# Nanobody substitutions against a prophage killer protein

An arginine on a loop at the tail of the chain is a landmark of this site on the bacterial prophage maintenance system killer protein. The site also takes in helices bearing both hydrophobic and charged side chains. All structures and outcomes here are computed, and none has been tested experimentally.

Target sequence: MTAERHEPRWLSRLVLDAIQHDTIATHGGLPGFRDESALESALTRPRHRFAYGETADVAELGAAYGYAIARNHPYVDGNKRTAFLAMVVFVELNGLRFEATEADVVDVMLRLAAGEIQEADLAEWLRKRTAARS

Starting nanobody: EVQLVESGGGLVQPGGSLRLSCAASGFFIIIYTMSWVRQAPGKGLEWIGRIDIDEDTDYNPSLQSLVTISRDNSKNTLYLQMNSLRAEDTATYYCARAKSLGSTTPGYWGQGTTVTVSS

Predicted structure:
């Protein structure tokens, strides 16, 4: 018995490009791709989880974006911050509010960069920091 | 550098309409919550509303029927449409960007544009 699932609004290349541009403009580094196909693969991952998984919550799909971007390293610079911001933008695009302290954000980005957080744990981290909009 | 520049203010007759613009630079509005706030002479700040990245809007209930917030992501510009203007709508109008991604709390403000509603 499967509940009906609402397909989320997905991140577009335009949105990802804006996030990456903002990251470089704000924090420095070189723009551009190390491997553009690696970005396309990362953008596909959450759609694939939605299509073939029974888990559909926005936090799990957002974490799939963040984990894939961080792991695939598609950009010359700014991969970790772009990965994090992709998660945030995704949950906000889907009608939720993300809130976290700066310390929490720094911690999760360091753990993500070091390979010290699994995708499921990233999803739980994100879920605890997202809520319905008021 | 984050900059917000409001424009479109001026003198308008009661019952009239006005569209304010907020040109953003140093960031892309497509990924931030954006807000409009006003301050009447001698009064405190009054929240008008916000537009989230999914373009869902939320308004001050007392102004909801009179205002519409929209944006044009290709021009990096936020708009406030005001209708049926009254003398009490005389104020300086500010746009604001959220403090950070995922926040609704304003953190960056424009200089404001003044609207005067008078006969």
């Amino acid at each position: 018995m499967t509940a009906e699932r609402h397909e989320p609004r997905w991140l577009s290349r335009l949105v990802l490009d804006a996030i990456q541009h903002d990251t470089i403009a704000t924090h420095g580094g070189l723009p551009g791709f190390r491997d553009e196909s690696a970005l396309e693969s990362a953008l596909t991952r959450p759609r694939h989880r939605f299509a073939y998984g029974e888990t559909a919550d926005v936090a799990e799909l957002g974490a799939a974006y963040g984990y894939a971007i961080a792991r695939n390293h598609p950009y010359v610079d700014g991969n970790k911050r772009t990965a994090f911001l992709a998660m945030v933008v995704f949950v906000e695009l889907n009608g939720l509010r993300f809130e976290a302290t700066e310390a929490d954000v720094v911690d999760v980005m360091l753990r993500l960069a070091a390979g010290e957080i699994q995708e499921a744990d990233l999803a739980e981290w994100l879920r605890k920091r997202t809520a319905a909009r008021s | 550098e984050v900059q917000l520049v409001e424009s479109g203010g001026g003198l308008v007759q009661p019952g009239g309409s006005l569209r304010l613009s907020c040109a953003a630079s140093g960031f892309f509005i497509i990924i931030y919550t954006m807000s409009w706030v006003r301050q009447a002479p001698g009064k405190g700040l009054e929240w008008i509303g916000r537009i989230d990245i999914d373009e869902d809007t939320d308004y001050n209930p007392s102004l909801q029927s009179l205002v519409t917030i929209s944006r044009d992501n290709s021009k990096n510009t936020l708009y406030l449409q005001m209708n049926s203007l009254r003398a009490e709508d005389t104020a300086t109008y500010y746009c604001a960007r959220a403090k950070s991604l995922g926040s609704t709390t304003p953190g960056y403000w424009g200089q404001g544009t003044t609207v005067t509603v008078s006969s």

Numbering runs sequentially along each chain, not by an antibody scheme. Each candidate is compared with the baseline, the best design so far.

## Gly102 to Tyr

The starting nanobody cannot be placed reliably on the target, so its CDR3 residue Gly102 has no assignable contacts. What does tyrosine do here?

Prediction: Tyrosine is favored by the calculation and joins the baseline. It rests against target Phe84, Leu85, Phe98 and Val105 and hydrogen-bonds to target Glu102. A ring with a polar tip probably anchors the loop on this largely hydrophobic patch.

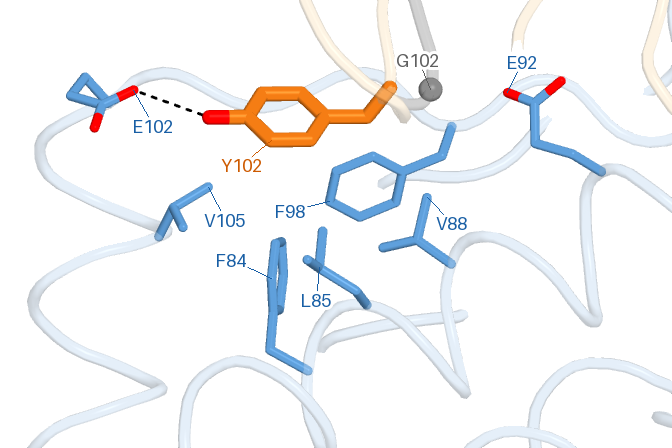
Gly102 to Tyr, with the old residue gray, the new one orange, and target residues including Phe84, Phe98 and Glu102 blue. Dashes in these pictures mark polar contacts in a single prediction; some don't hold up in repeat predictions, and the text doesn't count them.

## Leu101 to Lys

Next door in CDR3, Leu101 leans on target Leu85. How does lysine fare?

Prediction: It is strongly disfavored, and leucine stays. No dependable binding geometry remains, plausibly because a charge is costly to bury against leucine.

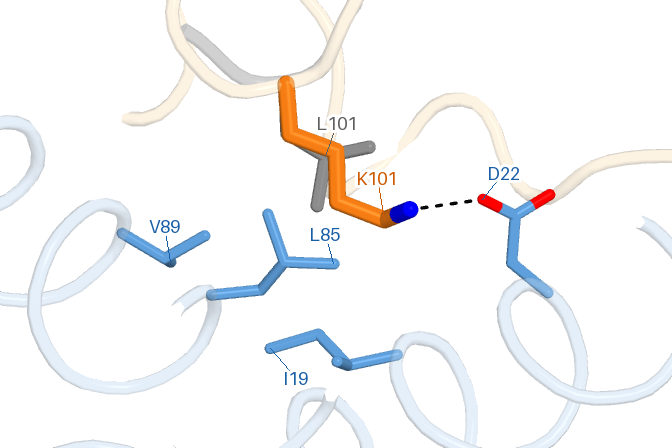
Leu101 to Lys, beside target Leu85 and Val89.

## Arg97 to Asp

The nanobody's Arg97, in CDR3, only grazes target Asp22. What follows from a switch to aspartate?

Prediction: Computed binding is much weaker, so arginine is kept. The candidate's placement becomes uncertain. Repulsion from target Asp22 or a disturbed CDR3 shape could be responsible, though so faint a contact cannot settle it.

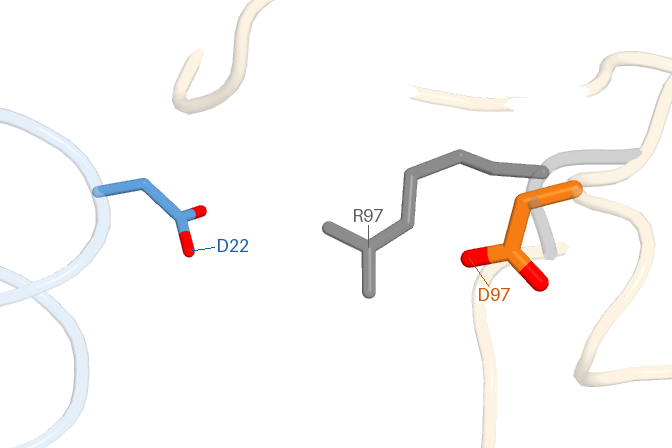
Nanobody Arg97 to Asp, overlaid on the earlier design's pose near target Asp22.

## Ile31 to Thr

In CDR1, Ile31 sits against target Ala18 and Ile19. What is the effect of threonine?

Prediction: The calculation heavily disfavors it, and isoleucine remains. The model finds no convincing arrangement, suggesting that this nonpolar helix surface needs more hydrocarbon than threonine offers.

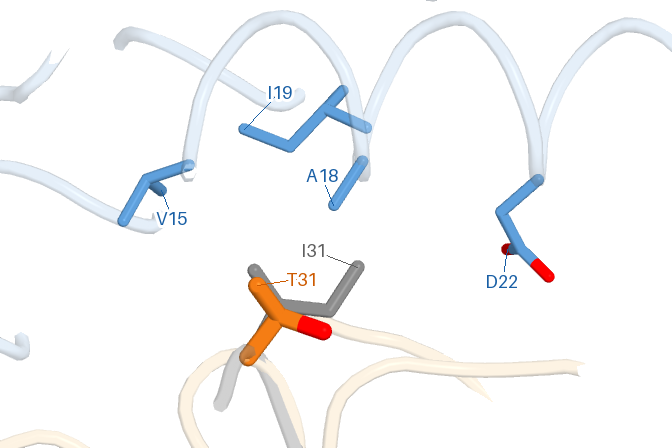
Ile31 to Thr, near target Ala18 and Ile19.

## Phe28 to His

Phe28, also in CDR1, contacts target Ala18 and His21. How does histidine compare?

Prediction: Modelled binding is weaker, and the baseline stands. The complex is no longer reliably placed. A smaller, more polar ring probably covers this part of the helix less well.

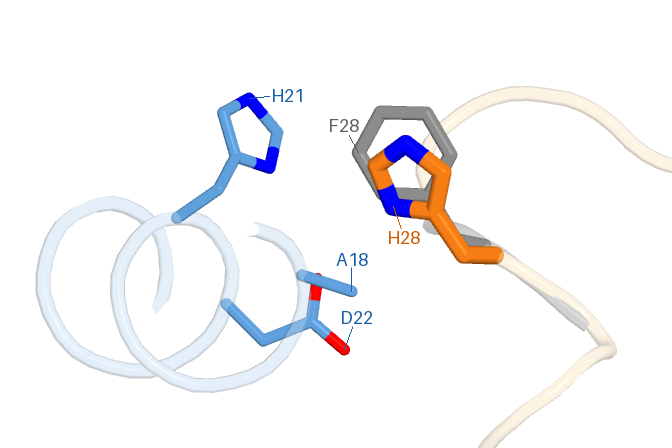
Phe28 to His, with target Ala18, His21 and Asp22.

## Asp56 to Ser

Asp56 in CDR2 makes only glancing contact with target Arg133, the tail arginine. What happens with serine?

Prediction: This candidate is strongly favored and becomes the baseline. Serine also just brushes Arg133, so the contacts do not explain the gain. One possibility is relief of charge crowding in an acidic CDR2.

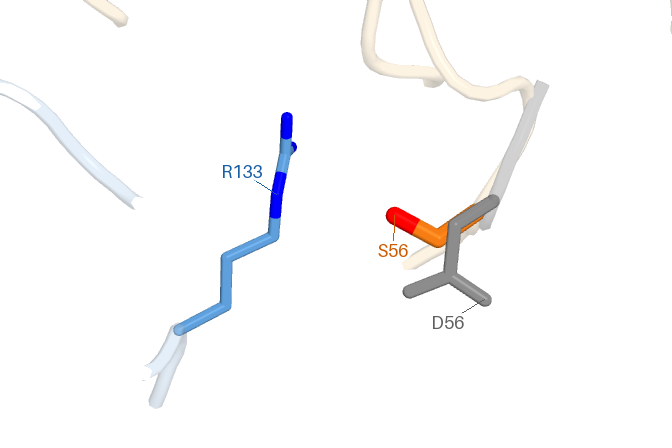
Asp56 to Ser, beside target Arg133.

## Tyr102 to Phe

The nanobody's Tyr102 now touches target Phe84, Leu85, Val88, Phe98 and Val105 and hydrogen-bonds to target Glu102. How does phenylalanine, the same ring without the hydroxyl, perform?

Prediction: Expected binding is far weaker, and tyrosine is retained. Phenylalanine keeps Phe84, Leu85 and Val88 but loses Phe98, Val105 and the hydrogen bond. The hydroxyl appears to help seat the whole ring.

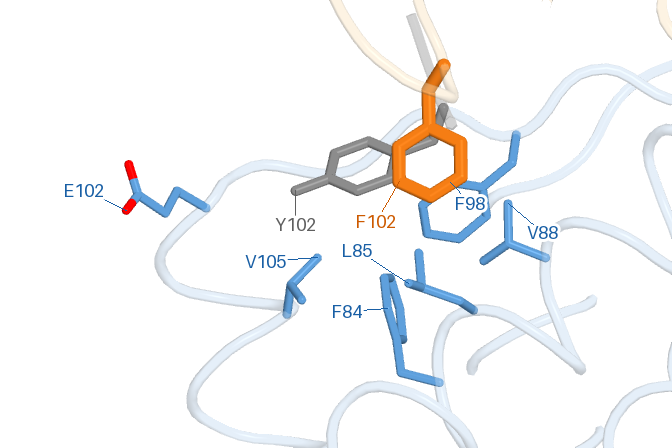
Tyr102 to Phe, among target Phe84, Phe98, Glu102 and Val105.

## Asp54 to Asn

Asp54 in CDR2 has a backbone hydrogen bond with target Arg9, lies against target Leu93 and forms a salt bridge with target Arg133. What does neutral asparagine change?

Prediction: Computed binding is about the same, and aspartate stays. Asparagine preserves the Arg9 and Leu93 contacts without the salt bridge, which implies that the charge adds little.

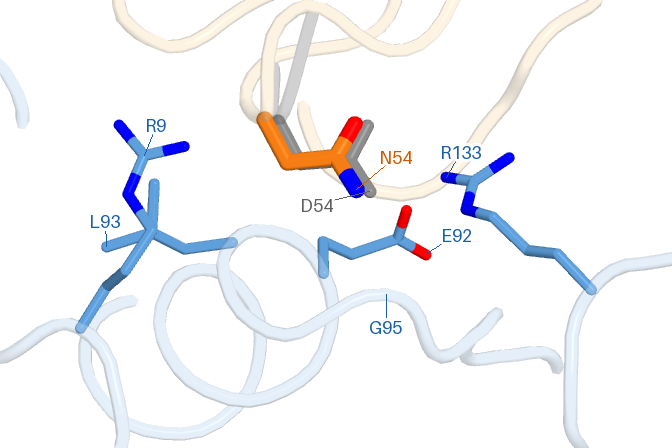
Asp54 to Asn, with target Arg9, Leu93 and Arg133.

## Ile53 to Phe and Asp54 to Leu

Ile53 in CDR2 meets target Val89, Glu92 and Leu93, while its neighbor Asp54 engages target Arg9, Leu93 and Arg133. What if they become phenylalanine and leucine, respectively?

Prediction: The pair is sharply disfavored, and neither is adopted. No trustworthy complex emerges. Added bulk may crowd the loop against the target, but the two effects cannot be separated.

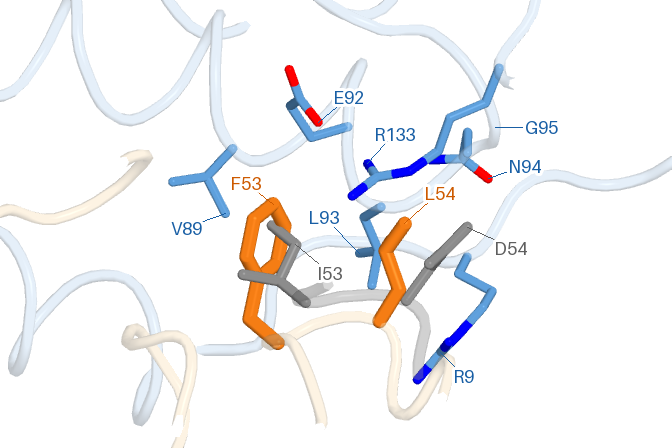
Ile53 to Phe and Asp54 to Leu, near target Arg9, Glu92, Leu93 and Arg133.

## Thr33 to Tyr and Tyr102 to Phe

Thr33 in CDR1 scarcely reaches target Arg97, and the nanobody's Tyr102 spans the hydrophobic patch and target Glu102. What comes of tyrosine at 33 with phenylalanine at 102?

Prediction: The calculation disfavors the combination, leaving the baseline unchanged. Tyr33 hydrogen-bonds to target Glu92 and Arg97 and rests on the latter. Phe102 lies against target Leu85, Val88, Val89 and Glu92, while the nanobody's Ile53 loses those last two. The setback is smaller than with Phe102 alone, so Tyr33 may partly compensate.

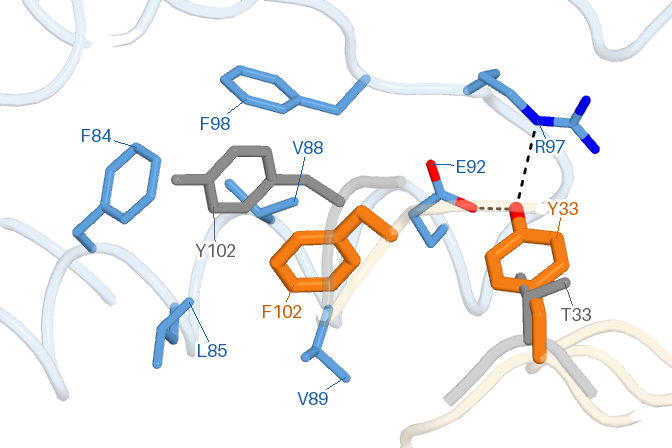
Thr33 to Tyr and Tyr102 to Phe, with target Leu85, Val88, Glu92 and Arg97.

## Asp52 to Tyr

Asp52 in CDR2 forms salt bridges with target Arg97 and Arg133 and also presses against the latter. Which way does tyrosine move the result?

Prediction: Modelled binding is stronger, and Tyr52 is carried forward. Both salt bridges vanish, but contact with Arg133 persists. Exposed salt bridges often contribute little, and an aromatic ring may suit arginine's flat, charged end.

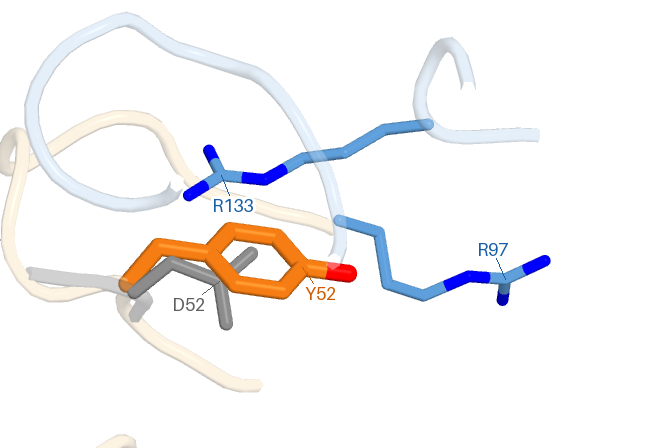
Asp52 to Tyr, beside target Arg97 and Arg133.

## Ile53 to Val and Leu101 to Val

The nanobody's Ile53 touches target Val89, Glu92 and Leu93, and its Leu101 touches target Leu85. How does valine at both positions fare?

Prediction: The pair is favored and enters the baseline. Val53 keeps only Leu93, and Val101 still meets Leu85. Elsewhere, nanobody Ile31 gains target Val89, and nanobody Tyr102 settles against target Glu102. Smaller side chains may permit closer seating, though neither substitution can be credited alone.

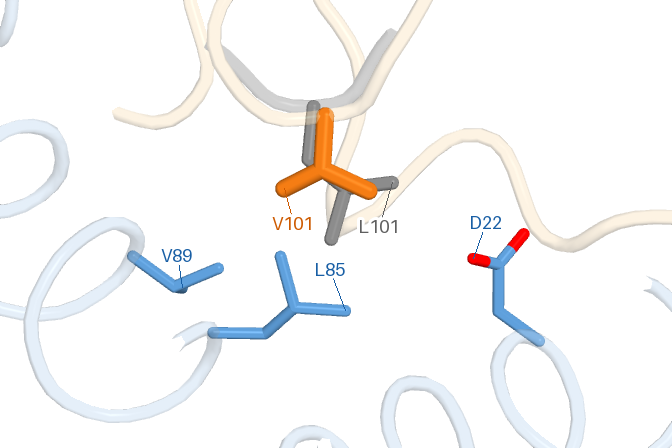
Leu101 to Val, with target Asp22, Leu85 and Val89.

## Asp54 to Tyr

The nanobody's Asp54 still engages target Arg9, Leu93 and Arg133. What does tyrosine bring to this position?

Prediction: Much weaker binding is expected, so aspartate remains. The ring contacts Arg9 and Leu93, but the backbone hydrogen bond and salt bridge disappear. Nanobody Ser56 loses a hydrogen bond it has by now formed with target Arg133, and Tyr102 loses packing against target Val88 and Glu102. Since neutral asparagine is tolerated, bulk is a likelier cause than lost charge.

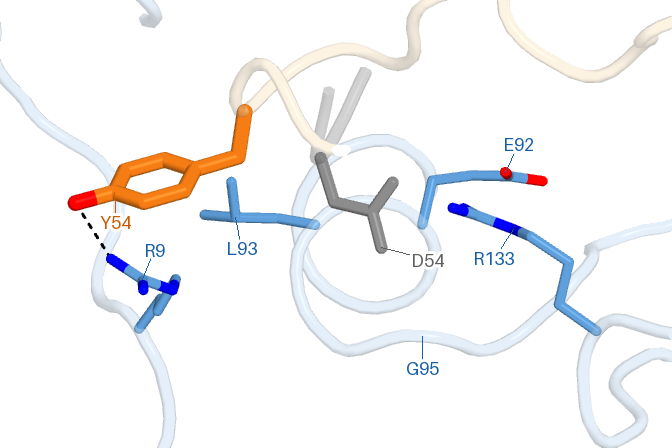
Asp54 to Tyr, among target Arg9, Leu93 and Arg133.

## Thr104 to Glu

Thr104 in CDR3 lies alongside target Arg97. What difference does glutamate make?

Prediction: The calculation is essentially indifferent, and threonine is kept. Glutamate maintains the contact and adds a salt bridge to that arginine, whose benefit may be canceled by the cost of shedding water.

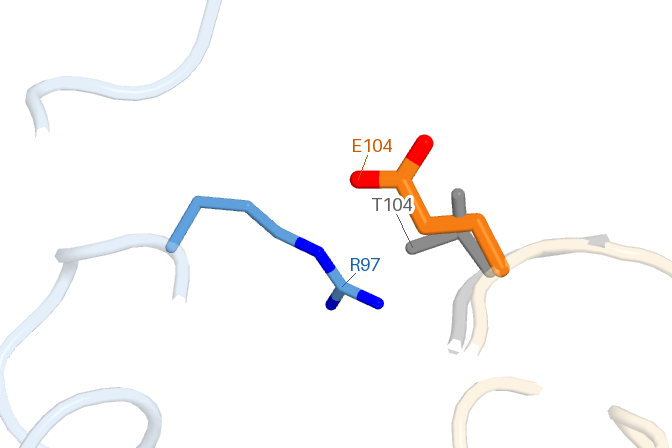
Thr104 to Glu, beside target Arg97.

## Tyr102 to Pro

The nanobody's Tyr102 contacts target Phe84, Leu85, Val88, Phe98 and Val105, and both touches and hydrogen-bonds to target Glu102. How does proline compare?

Prediction: Proline is disfavored, and tyrosine stays. Only the Phe98 contact survives, presumably because proline lacks the reach and the hydroxyl. The contacts do not explain why the penalty is milder than phenylalanine's against an earlier baseline.

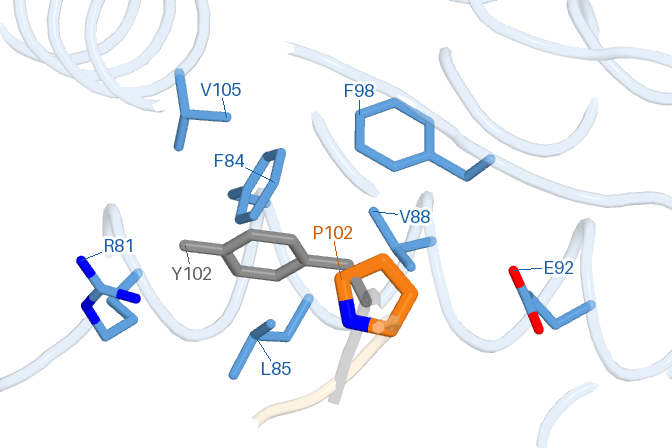
Tyr102 to Pro, near target Phe84, Leu85, Phe98 and Val105.

## The best design and what the target wants

The best design overall combines Asp52 to Tyr, Ile53 to Val, Asp56 to Ser, Leu101 to Val and Gly102 to Tyr. Its predicted binding is far stronger than the starting nanobody's, and its interface is modelled with confidence.

Final sequence: EVQLVESGGGLVQPGGSLRLSCAASGFFIIIYTMSWVRQAPGKGLEWIGRIYVDESTDYNPSLQSLVTISRDNSKNTLYLQMNSLRAEDTATYYCARAKSVYSTTPGYWGQGTTVTVSS

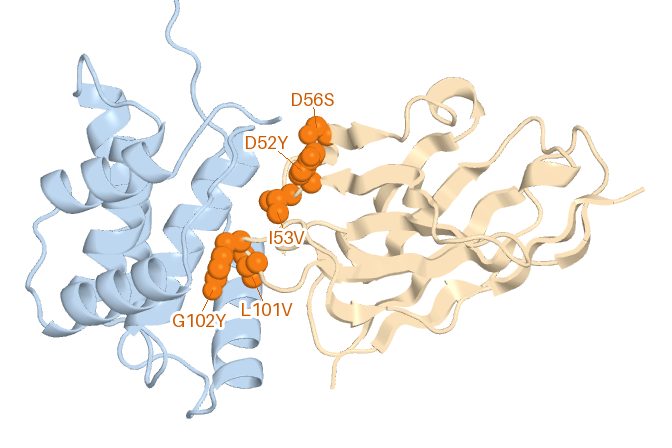
The whole final complex, with the target pale blue, the nanobody pale orange and side chains that differ from the start as orange spheres.

In CDR3, the predictions favor tyrosine at 102, covering the patch around target Phe84 and Phe98 while bonding to target Glu102. They also favor an aliphatic residue at 101 against target Leu85, and keeping the nanobody's Arg97. In CDR1, they prefer hydrophobic Phe28 and Ile31 around target Ala18, with nanobody Ile30 on target Val15 and nanobody Tyr32 bonded to target Asp22 as untested supporting contacts.

In CDR2, they favor tyrosine at 52 and serine at 56 facing target Arg133, a compact aspartate or asparagine at 54, and valine at 53 when paired with valine at 101.

The calculations argue against polar replacements at 28, 31 and 101, aspartate at 97, extra bulk around 53 and 54, and removing the hydroxyl at 102. Salt bridges to the target's arginines seem to count for less than a good fit.